Antibody Fv variants against a BrnT family toxin

Target, a BrnT family toxin: MHDENFEWDDGKAAENEAKHGVTFDMAREVFQDSFAIDIDDRSSAYGEDRFLIIGTVDGRLLTVAYTMRGETIRIISARSAAPYERRMYHEENKA

Starting Fv (heavy chain H: and light chain L:, each numbered sequentially; target residues take no prefix): VH: QITLKESGPTLVKPTQTLTLTCTFSGFSLSEGGVNVSWIRQPPGKALEWLALISFLGRPRNNPSLKSRLTVTKDTSKNQVVLTMTNMDPVDTATYYCARKKSLRGFDYWGQGTLVTVSS VL: DIQMTQSPSSLSTSVGDRVTITCRASQGIDNYLAWYQQKPGKAPKLLIYEATKLQSGVASRFSGSGSGTDFTFTISSLQPEDVATYFCQQYYILTLTFGQGTKLEIK

A model of the two together, with the target as the first chain:
């Protein structure tokens, strides 16, 4: 899939849904959460910078791995947030 | 030849709001997954991280200064702007902008601008 | 918040000597630590990132080691141009903090 703002490999999207129960359409919506937390992906491969965004879609807290292809966001994987990521999201967003 | 340059007032009065602009050359803020930080250094003292704005435009502020800081990004002008409210003489420092890419340190810094806060 | 304790605060030694500076984090930061050199009136220059990795264009006499909470920066043979202040800096996840600095001088 590829549009003005997002791209991904459809095969990887299917694998991700099978493994984690998260579609890349859901993952794309995480980028609309105004409270989302955007951090470096500590598992990044050397030739390509990767990032994590942690945010909510439909009451679920998700962690989405992505990279940048120019101005286009390439979604790599998406899963439910880990316990420490959930704590981070709630602590950073307390008023 | 990547360069960053800080611009803004060098003298402000106590209680005023400081606005600093970082202008980038040799790379585009719209590409490459680059985070930009503001960092200050009082004369003769340690560096203090103020705020970061992510590639996606999401700010993250030093908790000790959180309510005083606003960072915005204008990719069309290739600029990042820091606003710091209620300036005090203790805020006298050299203010730097710096870029950080992924898990690396700050590889490019501006030359810095000294901001003096006094009557 | 993660505090970085750097020692010594100052050091005076001779050209050709081995220089060692340490940095301790108040909690584990894996290897997300950088070392910088700052000369008077100049911005910091990145020397080491990920605790041990030499930044491009930096002389091989500079090195870093450690992980977790205890980190060491070494100059294998001090040169006259190495007179500067050296800082460690953590960039673990959400916040960034700098050590207090070590002022290095030549006797």

All structures and binding effects described here were computed rather than measured.

1. H:Asn35Gly removed a CDR-H1 side chain that only grazed Asp40. Our read on the prediction was a probable loss in affinity, so the starting design remained the current lead. No reliable pose emerged, and so faint a contact does not explain the loss.

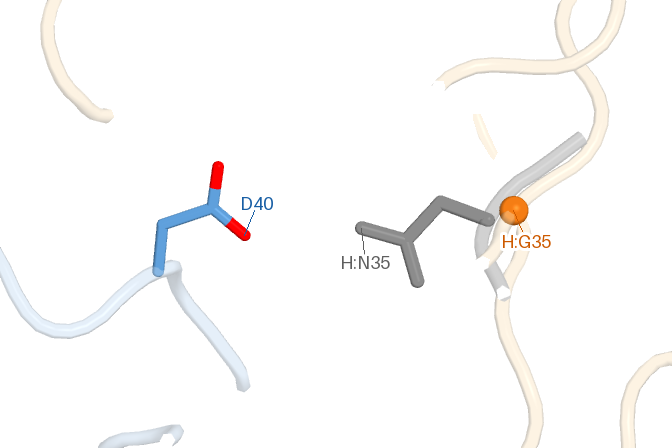
H:Asn35Gly beside Asp40, with the old side chain gray, the new residue orange and the target blue. Here and below, any dashes link polar atoms that lie close in one sampled model; the text goes by what most predictions agree on, which may be fewer bonds.

2. H:Ser102Tyr/H:Leu103Tyr changed CDR-H3, where the serine hydrogen-bonded to Asp49 and the leucine lay against Asp40 and Arg42. In silico, affinity declined relative to the current lead. The candidate could not be placed reliably; two aromatic rings may have crowded the loop.

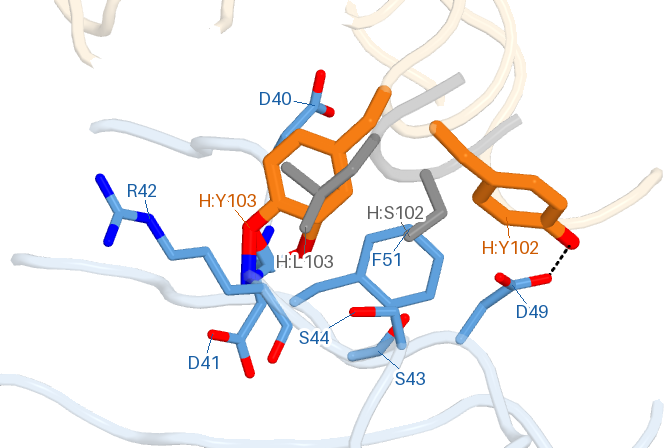
H:Ser102Tyr/H:Leu103Tyr with Asp40, Arg42 and Asp49.

3. L:Leu94Gly removed a CDR-L3 side chain resting on Met88 and Glu92. Our model estimated that it greatly diminished binding. The pose was uncertain, but losing nonpolar contact with these helical residues was a likely cause.

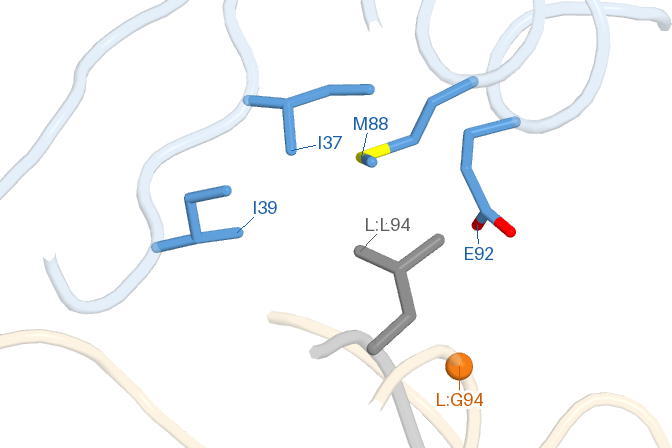
L:Leu94Gly laid onto the earlier pose, with Ile37, Met88 and Glu92.

4. H:Ser30Asn/L:Asp30Met altered CDR-H1 and CDR-L1 residues that brushed Glu71 and Arg42, respectively. This variant of the current lead was predicted to be a weaker binder. It gave no dependable structure, and those marginal contacts offer little explanation.

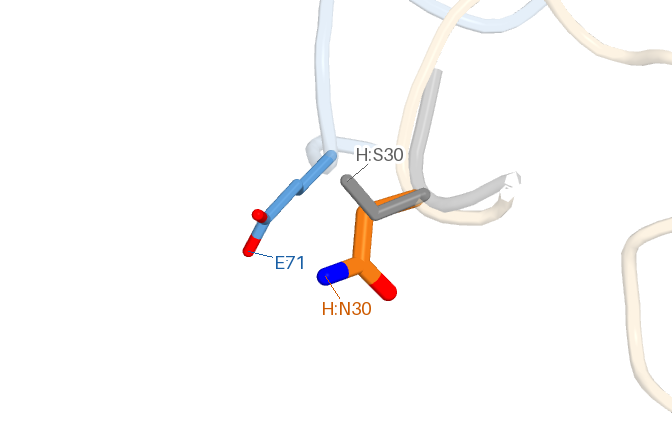
H:Ser30Asn with Glu71.

5. H:Ser30Ala/L:Tyr92Arg replaced the same serine and a CDR-L3 tyrosine that leaned on Arg42 and hydrogen-bonded to it. Our calculations indicated a roughly neutral effect on complex formation, and the pair was not kept. The Fv sat differently: L:Arg92 formed a salt bridge with Asp33, hydrogen-bonded to Ser34 and Thr56, and touched Phe35, while H:Ala30 had no lasting contact. The new interactions may have offset those lost.

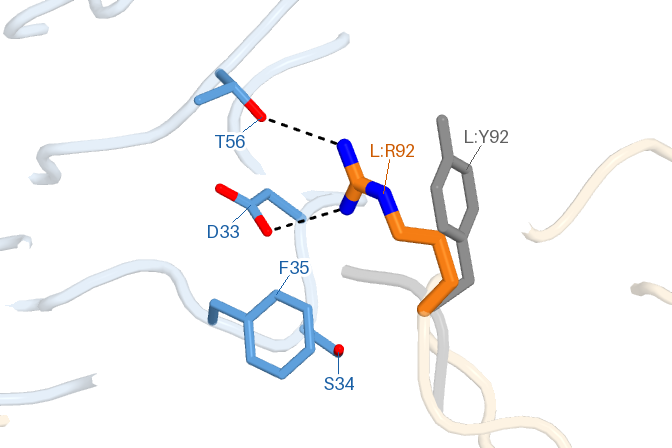
L:Tyr92Arg with Asp33, Ser34, Phe35 and Thr56, the old binder laid onto the new pose.

6. H:Phe55Trp/H:Arg58Gln changed CDR-H2, where the phenylalanine touched Met68 and the arginine touched Ala36 and hydrogen-bonded to the backbone of Phe31 and Asp33. We read the prediction as a probable large loss in affinity. No pose was convincing. Tryptophan may have been too bulky, or glutamine too short to keep those bonds.

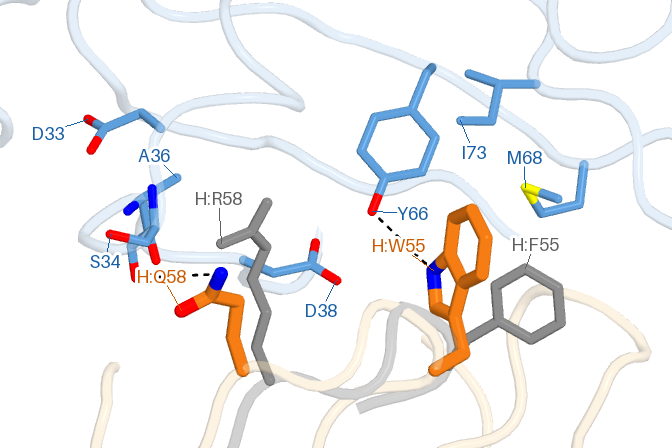
H:Phe55Trp/H:Arg58Gln with Asp33, Ala36 and Met68.

7. L:Tyr92Ala removed the ring and hydroxyl of the tyrosine that engaged Arg42. In silico, affinity fell far below that of the current lead. Although the pose was unresolved, this lone mutation suggested that the position needs a side chain able to reach the target.

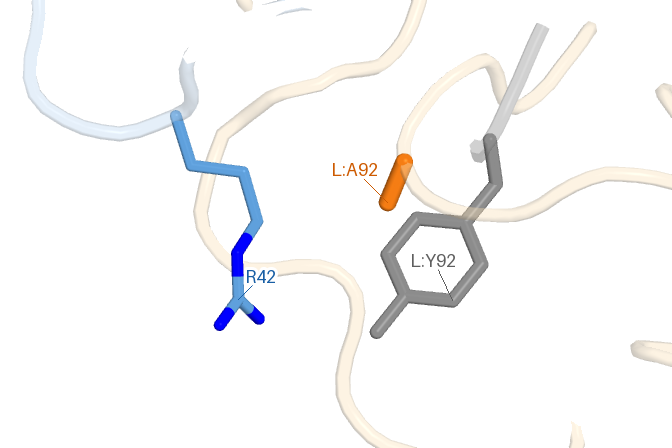
L:Tyr92Ala with Arg42.

8. H:Leu56Val/L:Tyr32Phe trimmed a CDR-H2 leucine nestled against Phe31, Asp38 and Tyr66, and a CDR-L1 tyrosine lying on Arg42. Our model estimated that the pair diminished binding. Without a trustworthy pose, valine's shorter reach and the missing hydroxyl were both plausible causes.

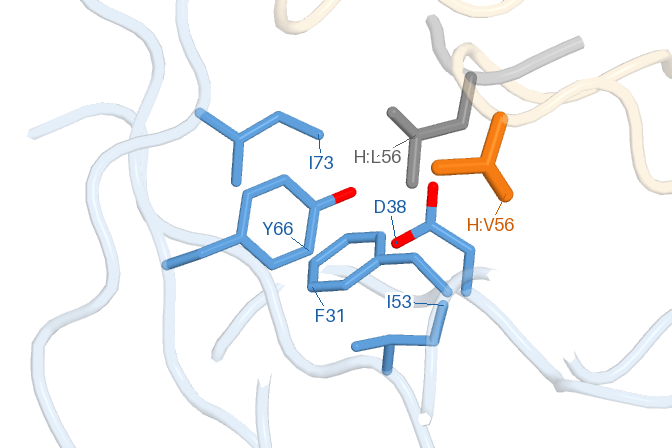
H:Leu56Val with Phe31, Asp38 and Tyr66.

9. H:Ser54Asp replaced a CDR-H2 serine that hydrogen-bonded to Asp38. As a variant of the current lead, it was predicted to be a much weaker binder. No clear pose emerged, but the new carboxylate probably repelled Asp38.

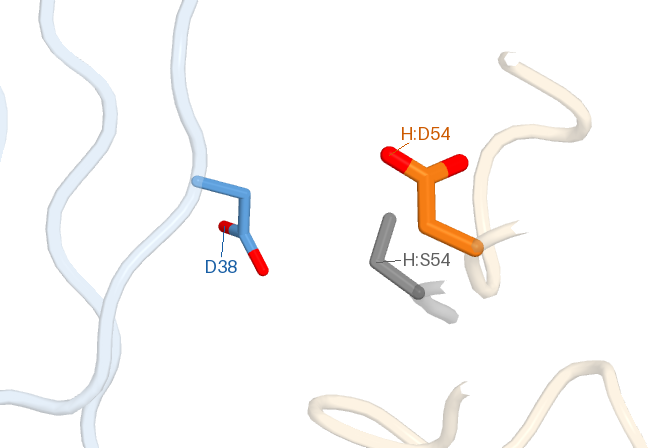
H:Ser54Asp with Asp38.

10. H:Gly33Leu/H:Leu103Tyr enlarged a CDR-H1 residue skimming Phe51 and Met68, and the CDR-H3 residue against Asp40 and Arg42. Our calculations indicated that this strongly disfavored complex formation. The geometry was uncertain. Crowding at either site was plausible, and H:Leu103Tyr had also featured in candidate 2.

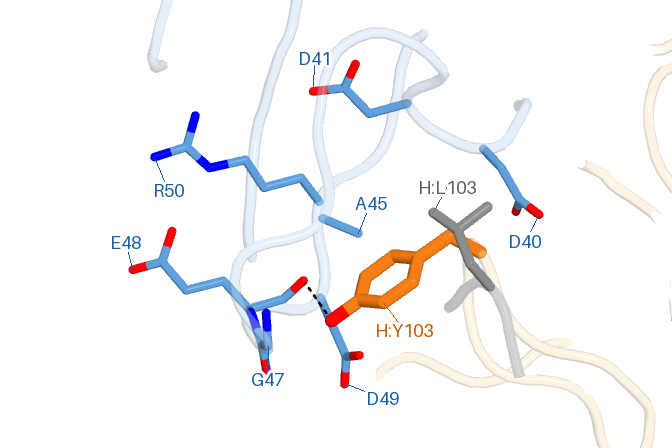
H:Leu103Tyr with Asp40, Asp41 and Asp49.

11. H:Ser54Asn/L:Tyr92Asp replaced the hydrogen-bond partners of Asp38 and Arg42, respectively. Our read on the prediction was a probable gain in affinity, and this became the current lead. L:Asp92 formed a salt bridge with Arg42, while H:Asn54 only grazed Asp38. H:Phe55 gained contact with Phe51 and Tyr66, and H:Arg58 a salt bridge with Asp38, though packing was lost between H:Leu56 and Asp38 and between H:Ser102 and Asp49. Charge pairing and a better seated CDR-H2 may both have helped; neither mutation could be credited alone.

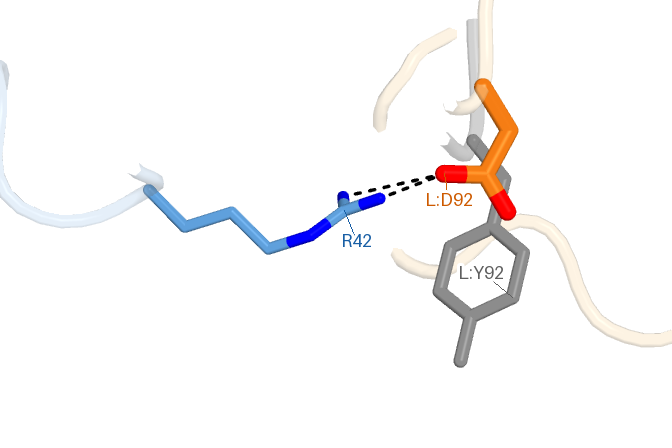
L:Tyr92Asp with Arg42.

12. H:Leu103Gly/L:Asp92Tyr removed the leucine that lay on Asp40 and Arg42 and bonded to Asp40 through its backbone, and restored tyrosine in place of the aspartate paired with Arg42. In silico, affinity improved over the current lead, and both mutations were carried forward. H:Gly103 and L:Tyr92 made backbone hydrogen bonds to Asp41 and Arg42, respectively. H:Asn54 now bonded to Asp40, H:Phe55 touched Asp40 and H:Leu56 met Tyr66, while H:Ser102 lost its bond to Asp49. Glycine may have let CDR-H3 settle against the acidic loop, though its effect was not isolated.

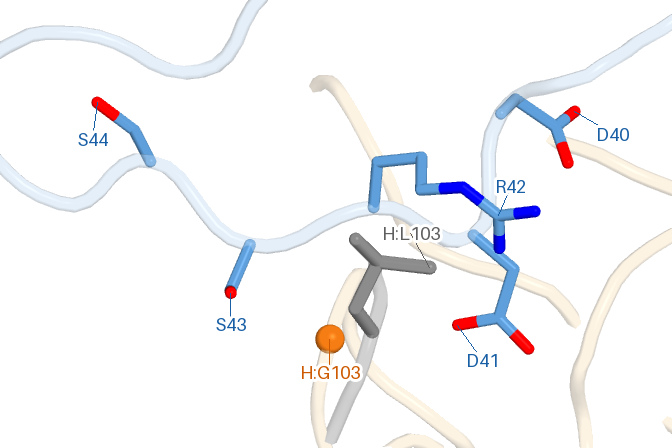
H:Leu103Gly with Asp40, Asp41 and Arg42.

13. H:Ser102Asp/L:Ile93Tyr changed a serine that touched Asp41 and hydrogen-bonded to the backbone of Asp40 and Arg42, and a CDR-L3 isoleucine resting on Met88. Our model estimated that the pair sharply diminished binding. H:Asp102 sat close to Asp41, and L:Tyr93 found no stable partner. H:Asn54 switched from Asp40 to Asp38, and H:Leu56 left Tyr66 and Met68. Repulsion between the aspartates probably contributed, though the tyrosine may also have mattered.

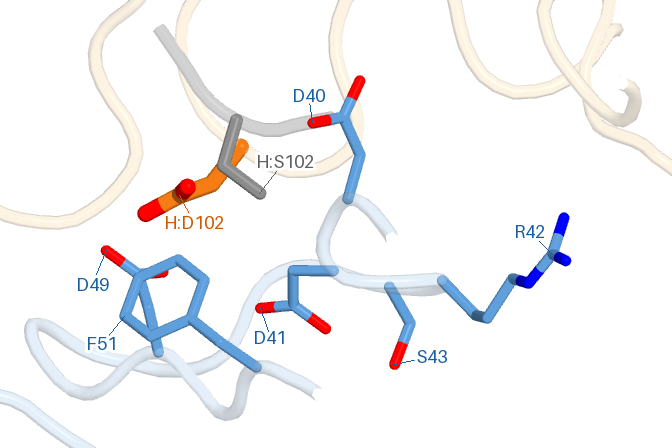
H:Ser102Asp with Asp40, Asp41 and Arg42.

14. H:Asn54Lys/H:Leu56Phe replaced the asparagine bonded to Asp40 and the leucine tucked among Phe31, Tyr66, Met68 and Ile73. This variant of the current lead was predicted to bind far more weakly. It had no reliable pose. Although lysine complements the nearby acids in charge, either larger side chain may have been a poor fit.

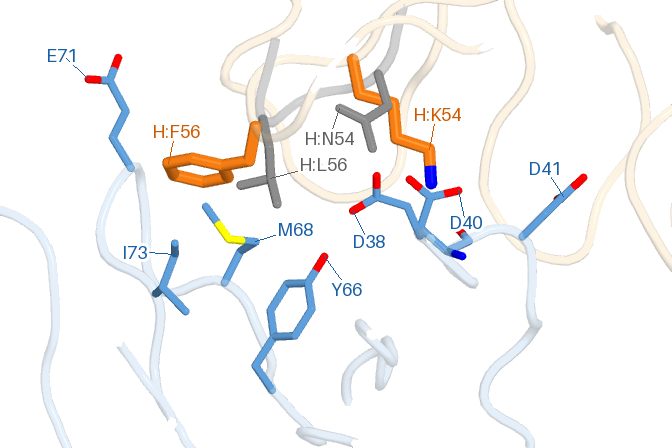
H:Asn54Lys/H:Leu56Phe laid onto the earlier pose, with Asp40, Tyr66, Met68 and Ile73.

15. H:Phe55His/L:Leu94Asn altered the ring contacting Asp40, Phe51, Tyr66 and Met68, and the leucine against Ile37, Met88 and Glu92. Our calculations indicated that this strongly disfavored complex formation. H:His55 still touched Phe51 and Met68 and hydrogen-bonded to Tyr66, but L:Asn94 only brushed Ile37, Asp38 and Glu92. The bonds from H:Arg60 to Asp38 and L:Tyr92 to Arg42 disappeared. Polar side chains probably suited these largely nonpolar patches poorly.

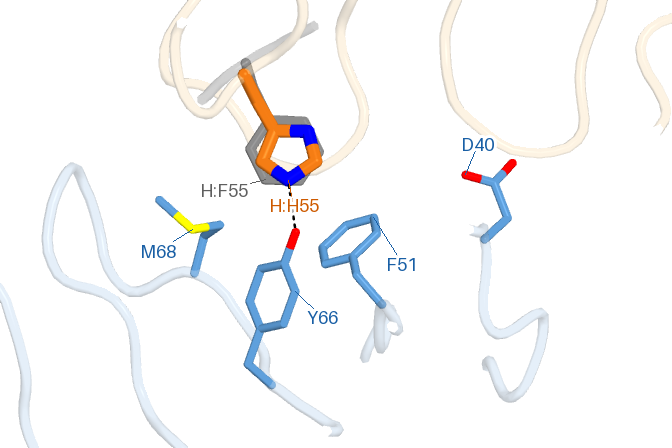
H:Phe55His with Asp40, Phe51, Tyr66 and Met68.

16. L:Ile93Gly removed the side chain resting on Met88. We read the prediction as a probable gain in affinity, and the candidate became the current lead. L:Gly93 made no persistent target contact, so contacts do not explain the gain. Added backbone freedom may have eased the fit of its CDR-L3 neighbors.

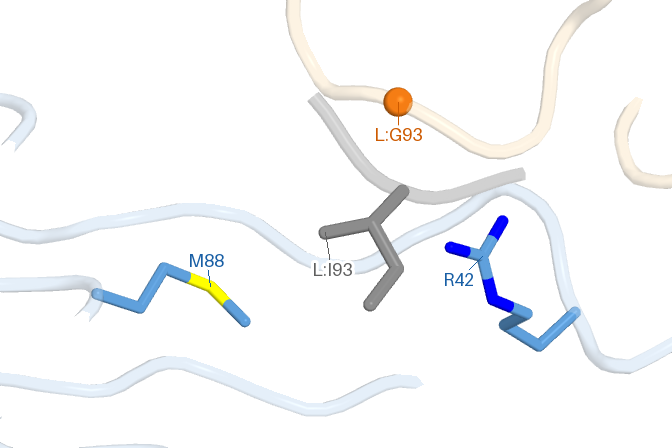
L:Ile93Gly with Arg42 and Met88.

17. H:Phe55Ile/H:Arg104Lys replaced the ring against Asp40, Phe51, Tyr66 and Met68, and a CDR-H3 arginine just reaching Asp41. In silico, affinity declined relative to the current lead. The pose shifted: H:Ile55 kept those contacts except Asp40, and H:Lys104 grazed Asp40 and Glu48. H:Asn54 moved from Asp40 to Asp38 and H:Asn35 met Phe51, while H:Ser30 left Glu71 and H:Leu56 left Met68. A flat ring may seat CDR-H2 better than a branched chain, though the lysine could have contributed.

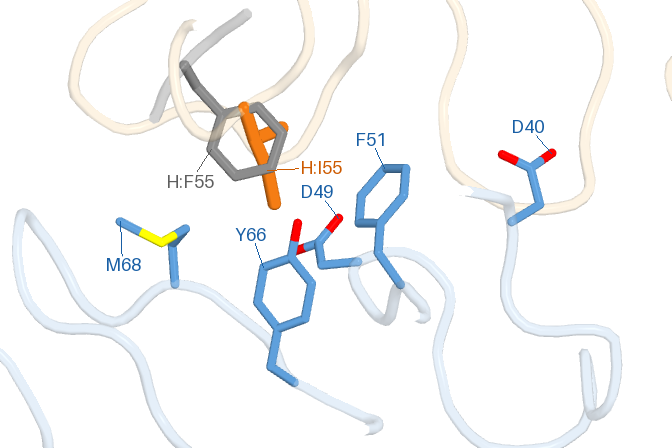
H:Phe55Ile with Asp40, Phe51, Tyr66 and Met68.

The best design overall was candidate 16, carrying H:Ser54Asn/H:Leu103Gly/L:Ile93Gly. It was predicted to bind far better than the start, and its interface was modelled with confidence.

Final sequence: VH: QITLKESGPTLVKPTQTLTLTCTFSGFSLSEGGVNVSWIRQPPGKALEWLALINFLGRPRNNPSLKSRLTVTKDTSKNQVVLTMTNMDPVDTATYYCARKKSGRGFDYWGQGTLVTVSS VL: DIQMTQSPSSLSTSVGDRVTITCRASQGIDNYLAWYQQKPGKAPKLLIYEATKLQSGVASRFSGSGSGTDFTFTISSLQPEDVATYFCQQYYGLTLTFGQGTKLEIK

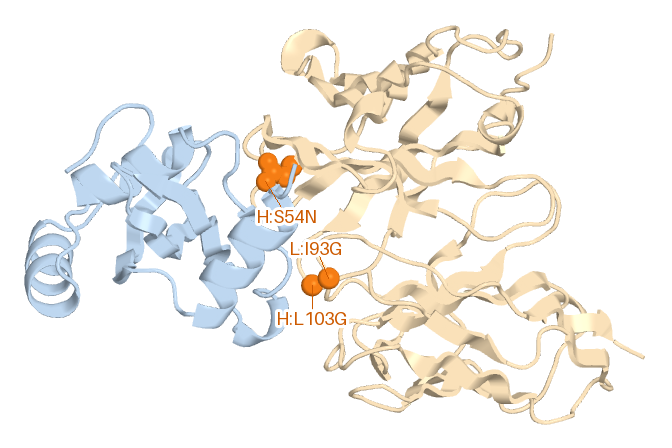
The final complex, with the target pale blue, the binder pale orange and side chains differing from the start as orange spheres.

Against this target, the predictions favored a nonpolar center in CDR-H2, with aromatic H:Phe55 on Phe51, Tyr66 and Met68, and medium-sized H:Leu56 among Phe31, Tyr66, Met68 and Ile73. They also favored hydrophobic L:Leu94 against Ile37, Met88 and Glu92. L:Tyr32 and L:Tyr92 lay against Arg42; aspartate or arginine was tolerated at L:92 in paired mutations, the latter in a different pose.

Around the acidic stretch from Asp38 to Asp41, the preferred design offered neutral hydrogen-bonding side chains at H:Asn54 and H:Ser102, salt bridges from H:Arg58 and H:Lys100, and a bond from H:Arg60 to the target backbone. Glycine suited L:93 and, with less direct evidence, H:103.

The predictions argued against aspartate at H:54, alanine at L:92, and glycine at H:35 or L:94. On the evidence of paired mutations only, they also disfavored aspartate at H:102, tyrosine at H:102 or H:103, and the tested changes in size or polarity at H:55 and H:56.